The target was a DUF5615 domain-containing protein from a Poribacteria bacterium, or possibly one domain of it. The site centred on a helix running through Asp99, Thr100, Glu102, Leu103, Ile104, Leu106 and Ala107, with Arg25, Arg89, Asp112 and the C-terminal Tyr122 nearby. The starting design was a 63-residue minibinder that laid two helices against this surface.

Target sequence: MNKYQIRFLLDENTSHVIRDGLKRRQPEVEVRVIGSEGVPPISTKDEEILKFLEREGYILVSSNRSTMPIHLQAHLKKGRHIPGILLLRPRVSYQQIIDTLELICLASVPEDFRDQITYIPY

Starting binder: QRLRKRLSEKDKKRIERTIKEMLKNAPPKEKPQLKRMKKNFKRLVKEMEEEEEEEEEEEEEEQ

Predicted starting complex, target first:
């Protein structure tokens, strides 16, 4: 598995339109959705999702703006790390989100997002 | 080894437009990351064009 390639994990509340749109543009990008095979099941607690991100090397895409920042801080205080979290801004189109994820997978490296929350679209 | 499929001219223009709009609207603290992505994307496009030229030269030499 190529450690330098951007890989996305979408939370269960992220529309399949985003995954499908991104894959149509960039078929080789790895995009997984919580609840699918080989990734955490639906209803997995945020703390366990963060451990999965760290272990498996995924950047999380999530709309959980309310509690995810708190859980990330707790994770980091324990000396743990993550590849990154992208939080979706409210009231943005699926098109803007897909445009942003496409740019990120083409023009970024995983280190750009390490241990931080980035709100998208920019 | 090629890591990505080739981008069409329409794709290149769409992505360049995305970067331009984001840079225009982004807060100052987000601009450095966007500028890095702009530079990285330009490099990616240049590398793809160079690969295309190498393939064309190889085909001509075989004829």
């Amino acid at each position: 598995m190529n450690k330098y390639q951007i890989r996305f994990l979408l939370d269960e509340n992220t529309s399949h339109v985003i995954r499908d749109g991104l894959k149509r543009r960039q078929p080789e990008v790895e995009v997984r959705v919580i609840g699918s095979e080989g990734v955490p099941p639906i209803s997995t607690k945020d703390e366990e999702i963060l451990k999965f991100l760290e272990r498996e090397g995924y950047i999380l895409v999530s709309s959980n703006r309310s509690t995810m920042p708190i859980h990330l801080q707790a994770h980091l205080k324990k000396g743990r790390h993550i590849p990154g979290i992208l939080l979706l801004r409210p009231r943005v189109s699926y098109q803007q989100i897909i445009d942003t994820l496409e740019l990120i997978c083409l023009a970024s490296v995983p280190e750009d997002f390490r241990d931080q929350i980035t709100y998208i679209p920019y | 080894q090629r890591l990505r499929k080739r981008l069409s001219e329409k794709d290149k223009k769409r992505i360049e437009r995305t970067i331009k709009e984001m840079l225009k609207n982004a807060p100052p603290k987000e601009k450095p990351q966007l500028k890095r992505m702009k530079k990285n994307f330009k490099r990616l496009v240049k590398e793809m064009e160079e690969e295309e030229e190498e393939e064309e030269e190889e085909e001509e030499e075989e004829q």

All structures and binding effects here came from computation, not experiment. Each round made one swap in the binder and compared it with the best design so far.

The first swap was p.Asn40His in the binder's second helix, where asparagine had rested on target Ala107 and hydrogen-bonded to its backbone. Computed binding went down. Histidine still touched Ala107, but the hydrogen bond was gone, the pose shifted, and binder Leu44 left target Leu106 as binder Ile15 reached it. Losing the bond with no polar replacement probably contributed, and the swap was dropped.

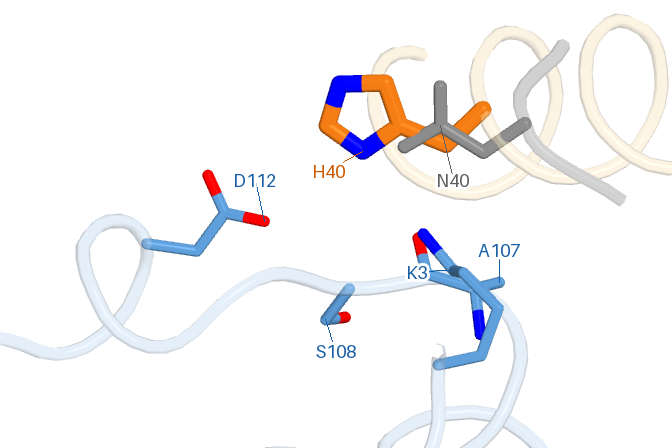
The p.Asn40His swap near target Ala107, Ser108 and Asp112, with the old side chain gray, the new one orange and target residues blue. The close-ups each come from a single predicted structure, whose polar contacts are dashed; a bond that most other predictions lack is treated as absent in the text.

Round 2 tried p.Arg4Val in the binder's N-terminal loop, where arginine had only grazed target Glu28 and Leu106. The calculation favored it. Valine packed against Leu106, and binder Leu3 settled onto target Gln5 and Glu28. A compact hydrophobic group likely suited the leucine better than a long charged one. This became the best design so far.

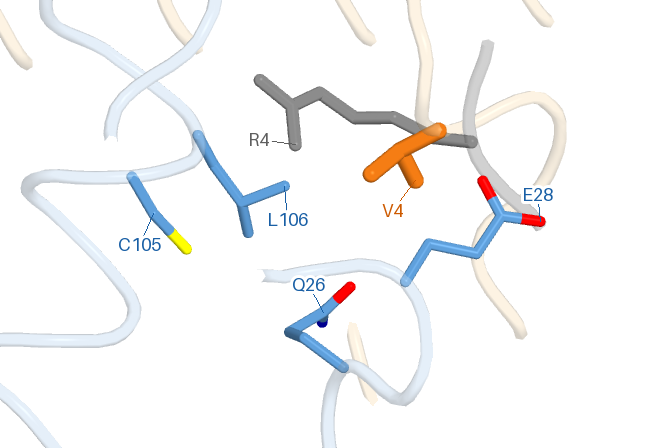
The p.Arg4Val swap with target Gln26, Glu28, Cys105 and Leu106.

Next, p.Leu3Asp replaced the leucine lying on target Gln5 and Glu28. Predicted binding was weaker. Aspartate made only glancing contact with target Tyr4 and Glu28, and a negative charge so near Glu28 may have been unwelcome. Leucine stayed.

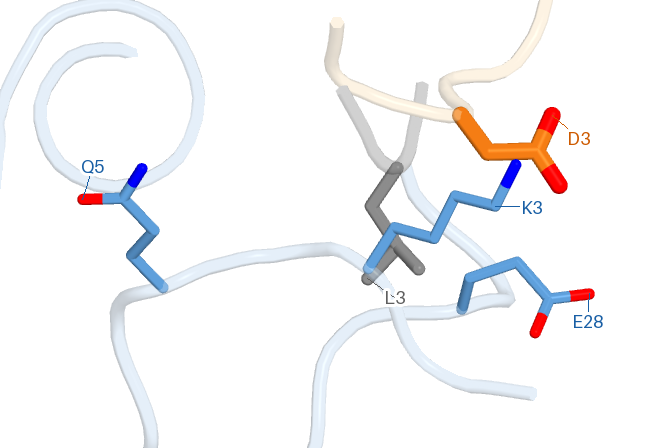
The p.Leu3Asp swap with target Lys3, Gln5 and Glu28.

In the binder's first helix, p.Ile15Pro changed a residue that sat against target Glu102 and Leu106. The calculation disfavored it, so it was discarded. Proline kept Leu106 but lost Glu102, and binder Asp11 ended up near that glutamate's like charge. Reduced packing and charge repulsion were plausible causes, on top of proline's tendency to disrupt helices.

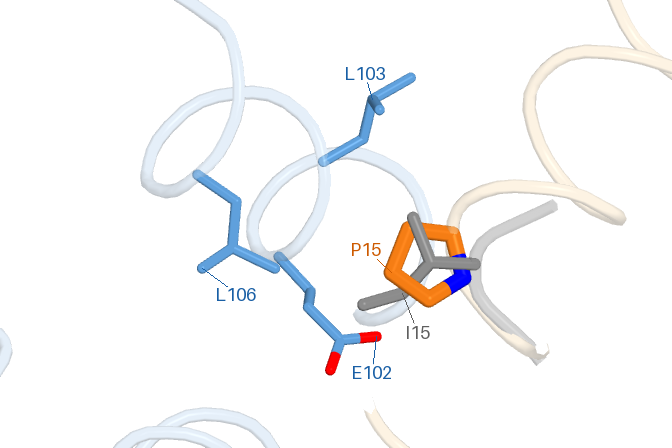
The p.Ile15Pro swap with target Glu102, Leu103 and Leu106.

Round 5 was p.Thr18Leu, at a first-helix position touching target Asp99. This was predicted to weaken binding. Leucine still met Asp99, and binder Met22 gained target Leu103, but binder Leu3, Arg14 and Ile15 lost their packing on target Glu28, Arg25 and Glu102, respectively. Leucine's shape may have nudged the helix out of place. Threonine was retained.

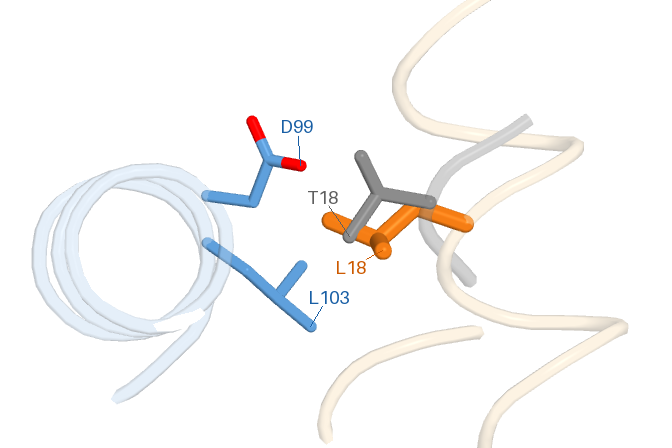
The p.Thr18Leu swap with target Asp99 and Leu103.

Back in the loop, p.Leu7Ile altered a residue that just brushed target Gln26. Computed binding fell. Isoleucine found no lasting partner, and binder Leu3 came off target Gln5. Branching closer to the backbone might have changed the loop's path, and the swap was set aside.

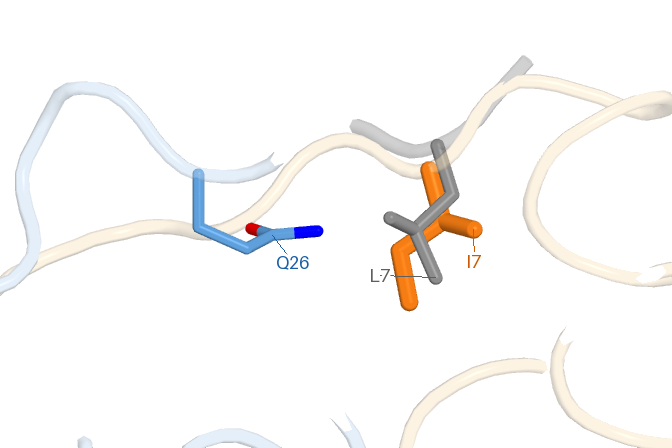
The p.Leu7Ile swap with target Gln26.

Round 7 tested p.Met37Phe in the second helix, where methionine lay across target Leu103, Ile104, Ala107 and Tyr122. Predicted binding was about the same. The ring gave up Ile104, kept the other three and added target Ser108 and Phe113, while binder Leu3 lost target Gln5. The patch seemed to accept either large hydrophobic side chain, and methionine remained.

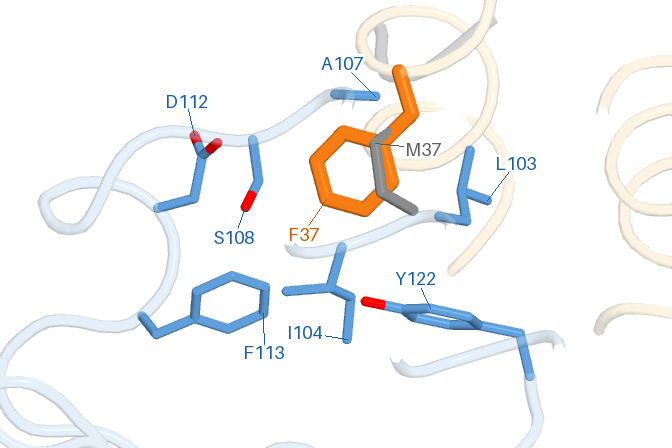
The p.Met37Phe swap with target Leu103, Ile104, Ala107, Ser108, Asp112, Phe113 and Tyr122.

Then came p.Arg6Ile, at a loop position with no consistent target contact. It was disfavored by the calculation and left out. Isoleucine had no steady partner either, and binder Leu3 lost its packing on target Glu28. The contacts did little to explain this result.

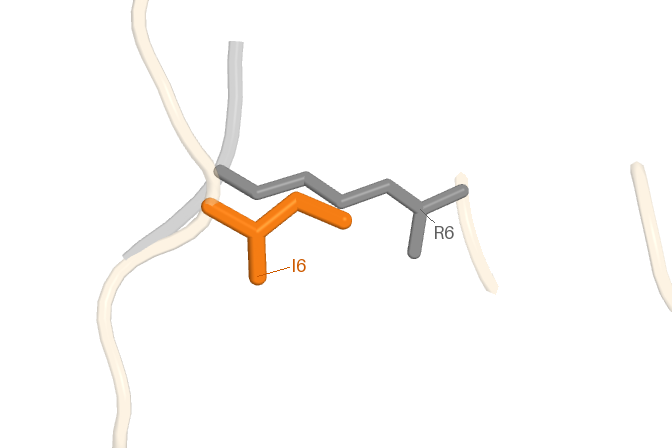
The p.Arg6Ile swap, with no target residue close enough to draw.

Round 9 made p.Arg14Gly in the first helix. The arginine had formed a salt bridge with target Glu102 and lain against target Arg25, despite their shared charge. Computed binding dropped sharply. Glycine held no steady contact, and binder Leu3 slipped off target Glu28. The salt bridge and packing had probably been worth far more than any repulsion from Arg25, though glycine may also have loosened the helix. Arginine stayed.

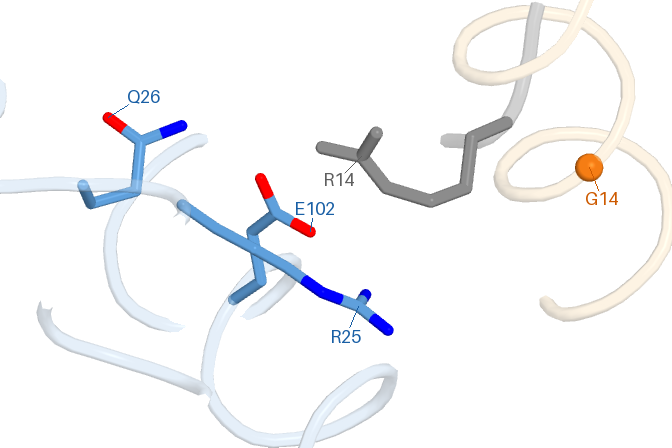
The p.Arg14Gly swap with target Arg25, Gln26 and Glu102.

With p.Val4Glu, the valine resting on target Leu106 became an acid. Predicted binding weakened, and valine was kept. Glutamate made no lasting contact. Both charged residues tried here had now trailed valine, suggesting that this loop arrangement preferred a nonpolar group beside Leu106.

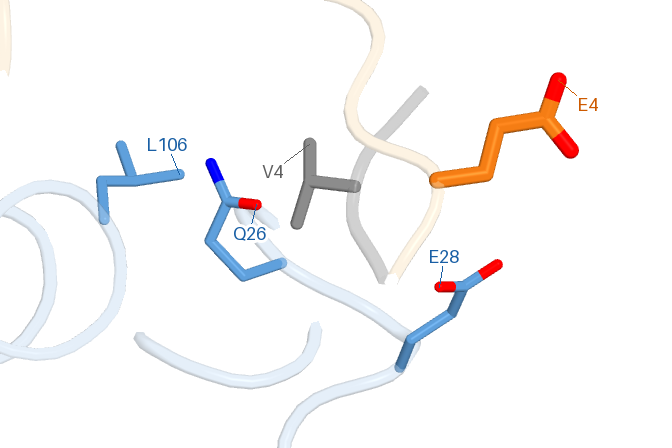
The p.Val4Glu swap with target Gln26, Glu28 and Leu106.

Round 11 used p.Ile15Ala on the isoleucine contacting target Glu102 and Leu106. Computed binding went down. Alanine scarcely reached target Leu103 and Leu106, and binder Asp11 again sat near Glu102. Binder Leu7 gained Leu106 and Thr18 gained Leu103, without making up the difference. Since alanine suits helices, this result and the proline one together pointed to a need for isoleucine's bulk, so it stayed.

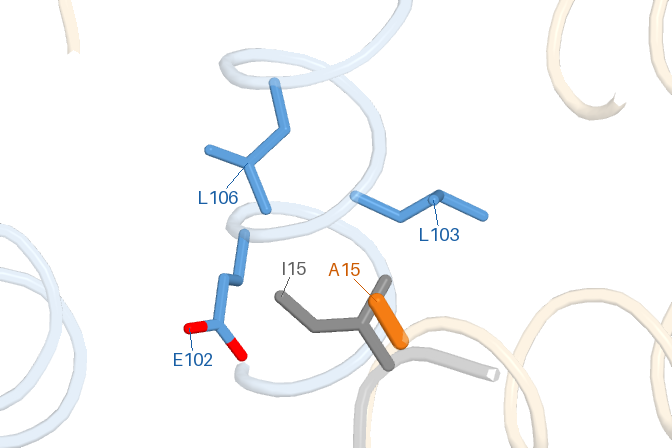
The p.Ile15Ala swap with target Glu102, Leu103 and Leu106.

In the second helix, p.Leu44Asn replaced another residue packed against target Leu106. The swap was predicted to weaken binding and was not kept. Asparagine hydrogen-bonded to the Leu106 backbone in place of the packing, and binder Met22 lost target Tyr122. The new bond apparently did not repay the lost hydrophobic contact, perhaps because asparagine bonds just as well to water.

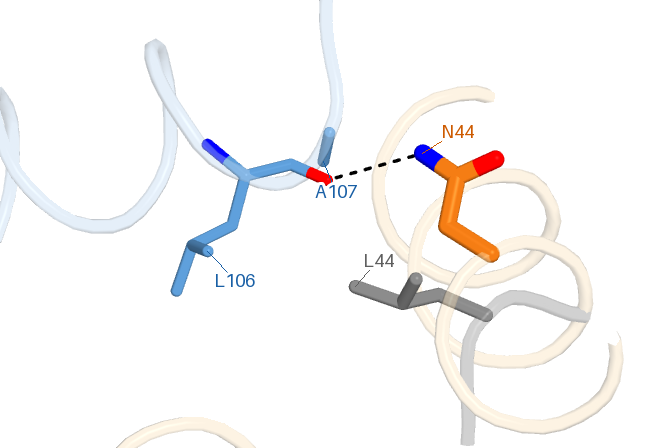
The p.Leu44Asn swap with target Leu106 and Ala107.

Round 13 introduced p.Leu34Phe, where the second-helix leucine leaned on target Tyr122. The calculation disfavored it. Phenylalanine still touched Tyr122, but its surroundings rearranged. Binder Met22 traded target Thr100 for Leu103, and binder Gln33 gained target Asp112, while binder Thr18 and Leu3 lost target Asp99 and Glu28, respectively. The ring may have been too bulky for the existing fit, and leucine remained.

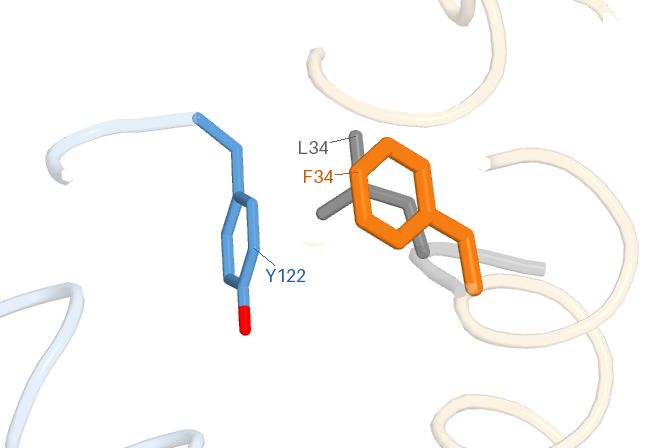
The p.Leu34Phe swap with target Tyr122.

Round 14 applied p.Lys5Ile to a loop residue with no stable target contact. Predicted binding was stronger. Isoleucine packed on target Asn2, Lys3, Tyr4 and Leu106, and its backbone hydrogen-bonded to that of Asn2. Binder Leu3 gained a similar backbone bond with target Tyr4, while binder Leu7 reached target Leu106 and Leu44 reached Asn2. In exchange, binder Leu3, Val4 and Met22 gave up target Gln5, Leu106 and Tyr122, respectively.

Isoleucine favors an extended backbone, so it likely helped the loop pair with the target's N-terminus in a strand-like way while covering Leu106. The swap joined p.Arg4Val in the best design so far.

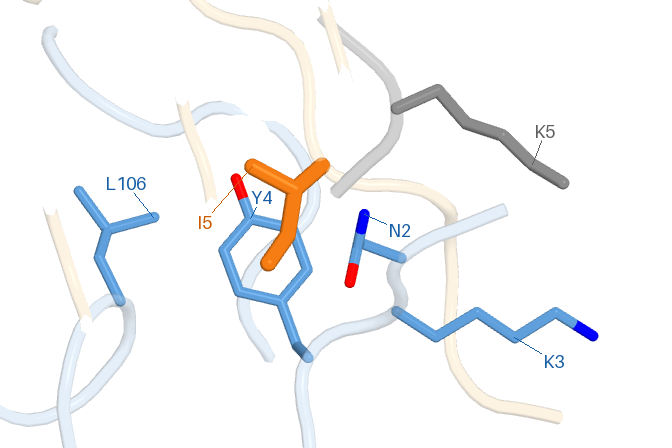
The p.Lys5Ile swap with target Asn2, Lys3, Tyr4 and Leu106, the old binder overlaid on the new pose.

Next was p.Ile19Val, at a first-helix position resting on target Leu103. Computed binding was essentially unchanged. Valine kept the same contact, suggesting that the extra carbon mattered little. Isoleucine was left in place.

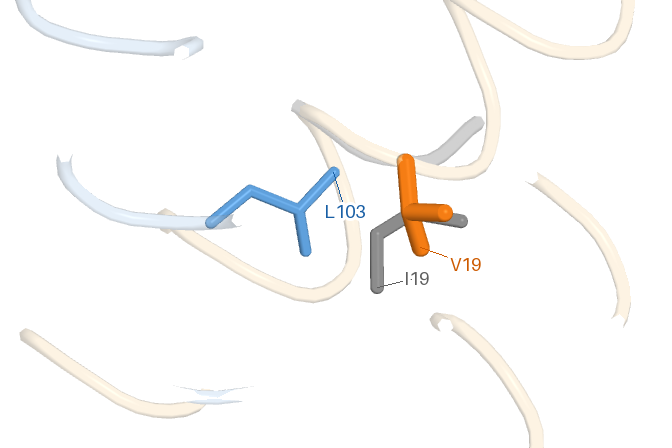
The p.Ile19Val swap with target Leu103.

Round 16 tried p.Leu3Gly. By then the leucine touched target Glu28 and shared a backbone hydrogen bond with target Tyr4. Computed binding went up. Glycine lost the Glu28 contact but kept the bond, and binder Arg2 now hydrogen-bonded to the backbone of target Gln5 and packed on target Arg7, despite the like charge. Glycine's flexibility may have let the chain end settle closer. Unlike the aspartate tried in the earlier loop arrangement, it also brought no charge toward Glu28. The swap was carried forward.

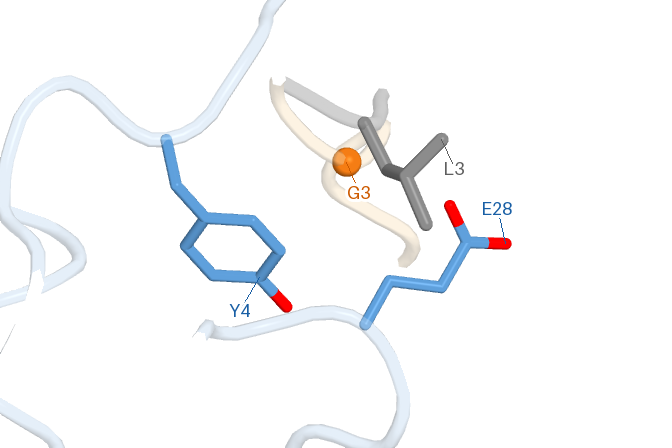
The p.Leu3Gly swap with target Tyr4 and Glu28.

The p.Asn40Tyr swap revisited the asparagine that touched target Ala107 and bonded to its backbone. The calculation showed no clear preference. Tyrosine lost that bond but made one to target Gln5 and packed on target Leu106, Ala107 and Val109, while binder Met37 picked up target Ile104. These gains plausibly offset the loss in a way histidine had not managed. Asparagine was retained.

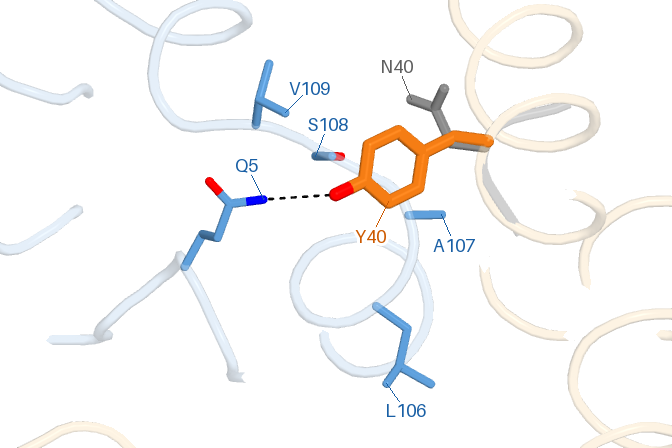
The p.Asn40Tyr swap with target Gln5, Leu106, Ala107, Ser108 and Val109.

Round 18 was p.Thr18Ile, again replacing the threonine on target Asp99. Predicted binding held level, so threonine stayed. Isoleucine kept Asp99 and added target Leu103. It branches near the backbone as threonine does, which might explain why it was tolerated when leucine was not, although the two were tried in different backgrounds.

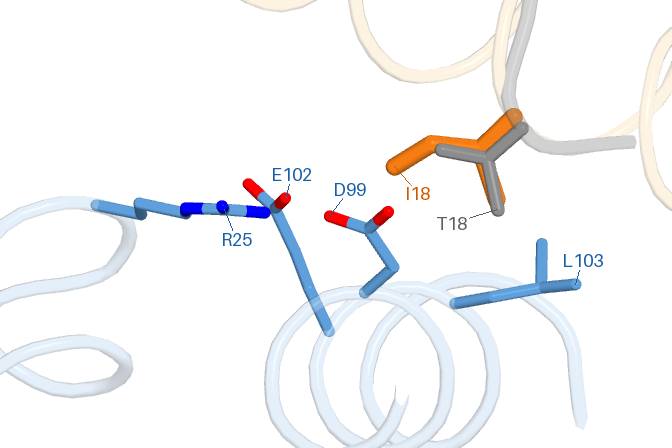
The p.Thr18Ile swap with target Arg25, Asp99, Glu102 and Leu103.

The best design overall came from round 16 and carried p.Leu3Gly, p.Arg4Val and p.Lys5Ile. Its predicted binding was far stronger than the starting design's, and its interface was modelled with confidence.

Final binder: QRGVIRLSEKDKKRIERTIKEMLKNAPPKEKPQLKRMKKNFKRLVKEMEEEEEEEEEEEEEEQ

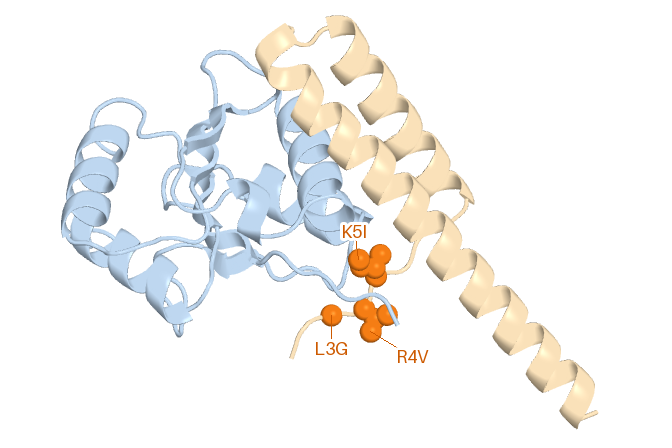
The final complex, with the target pale blue, the binder pale orange and side chains that differ from the start as orange spheres.

In that model, binder Val4 had moved onto target Met1 and Arg6 formed a salt bridge with target Glu28. Along the second helix, binder Phe41 touched target Leu106, while Glu47 and Glu51 hydrogen-bonded to target Asn2 and the Met1 backbone, respectively.

For this target, the predictions favored hydrophobic cover over Leu103, Leu106 and Ala107: isoleucine at binder positions 5 and 15, leucine at 44, isoleucine or valine at 19, and methionine or phenylalanine at 37. They favored arginine at binder position 14 facing target Glu102, and leucine at 34 against target Tyr122. Position 40 did best with a hydrogen-bonding asparagine or tyrosine, and position 18 with threonine or isoleucine. All the computed gains came from the binder's N-terminal loop, where glycine, valine and isoleucine at 3 to 5 ended up along the target's N-terminus.

The calculation disfavored acids at binder positions 3 and 4, a charged residue at 5, small residues at 14 and 15, asparagine at 44, leucine at 18, phenylalanine at 34 and histidine at 40. Isoleucine at 6 or 7 also lowered predicted binding, so adding hydrophobic residues to the loop was favored only where they found a target surface to pack against.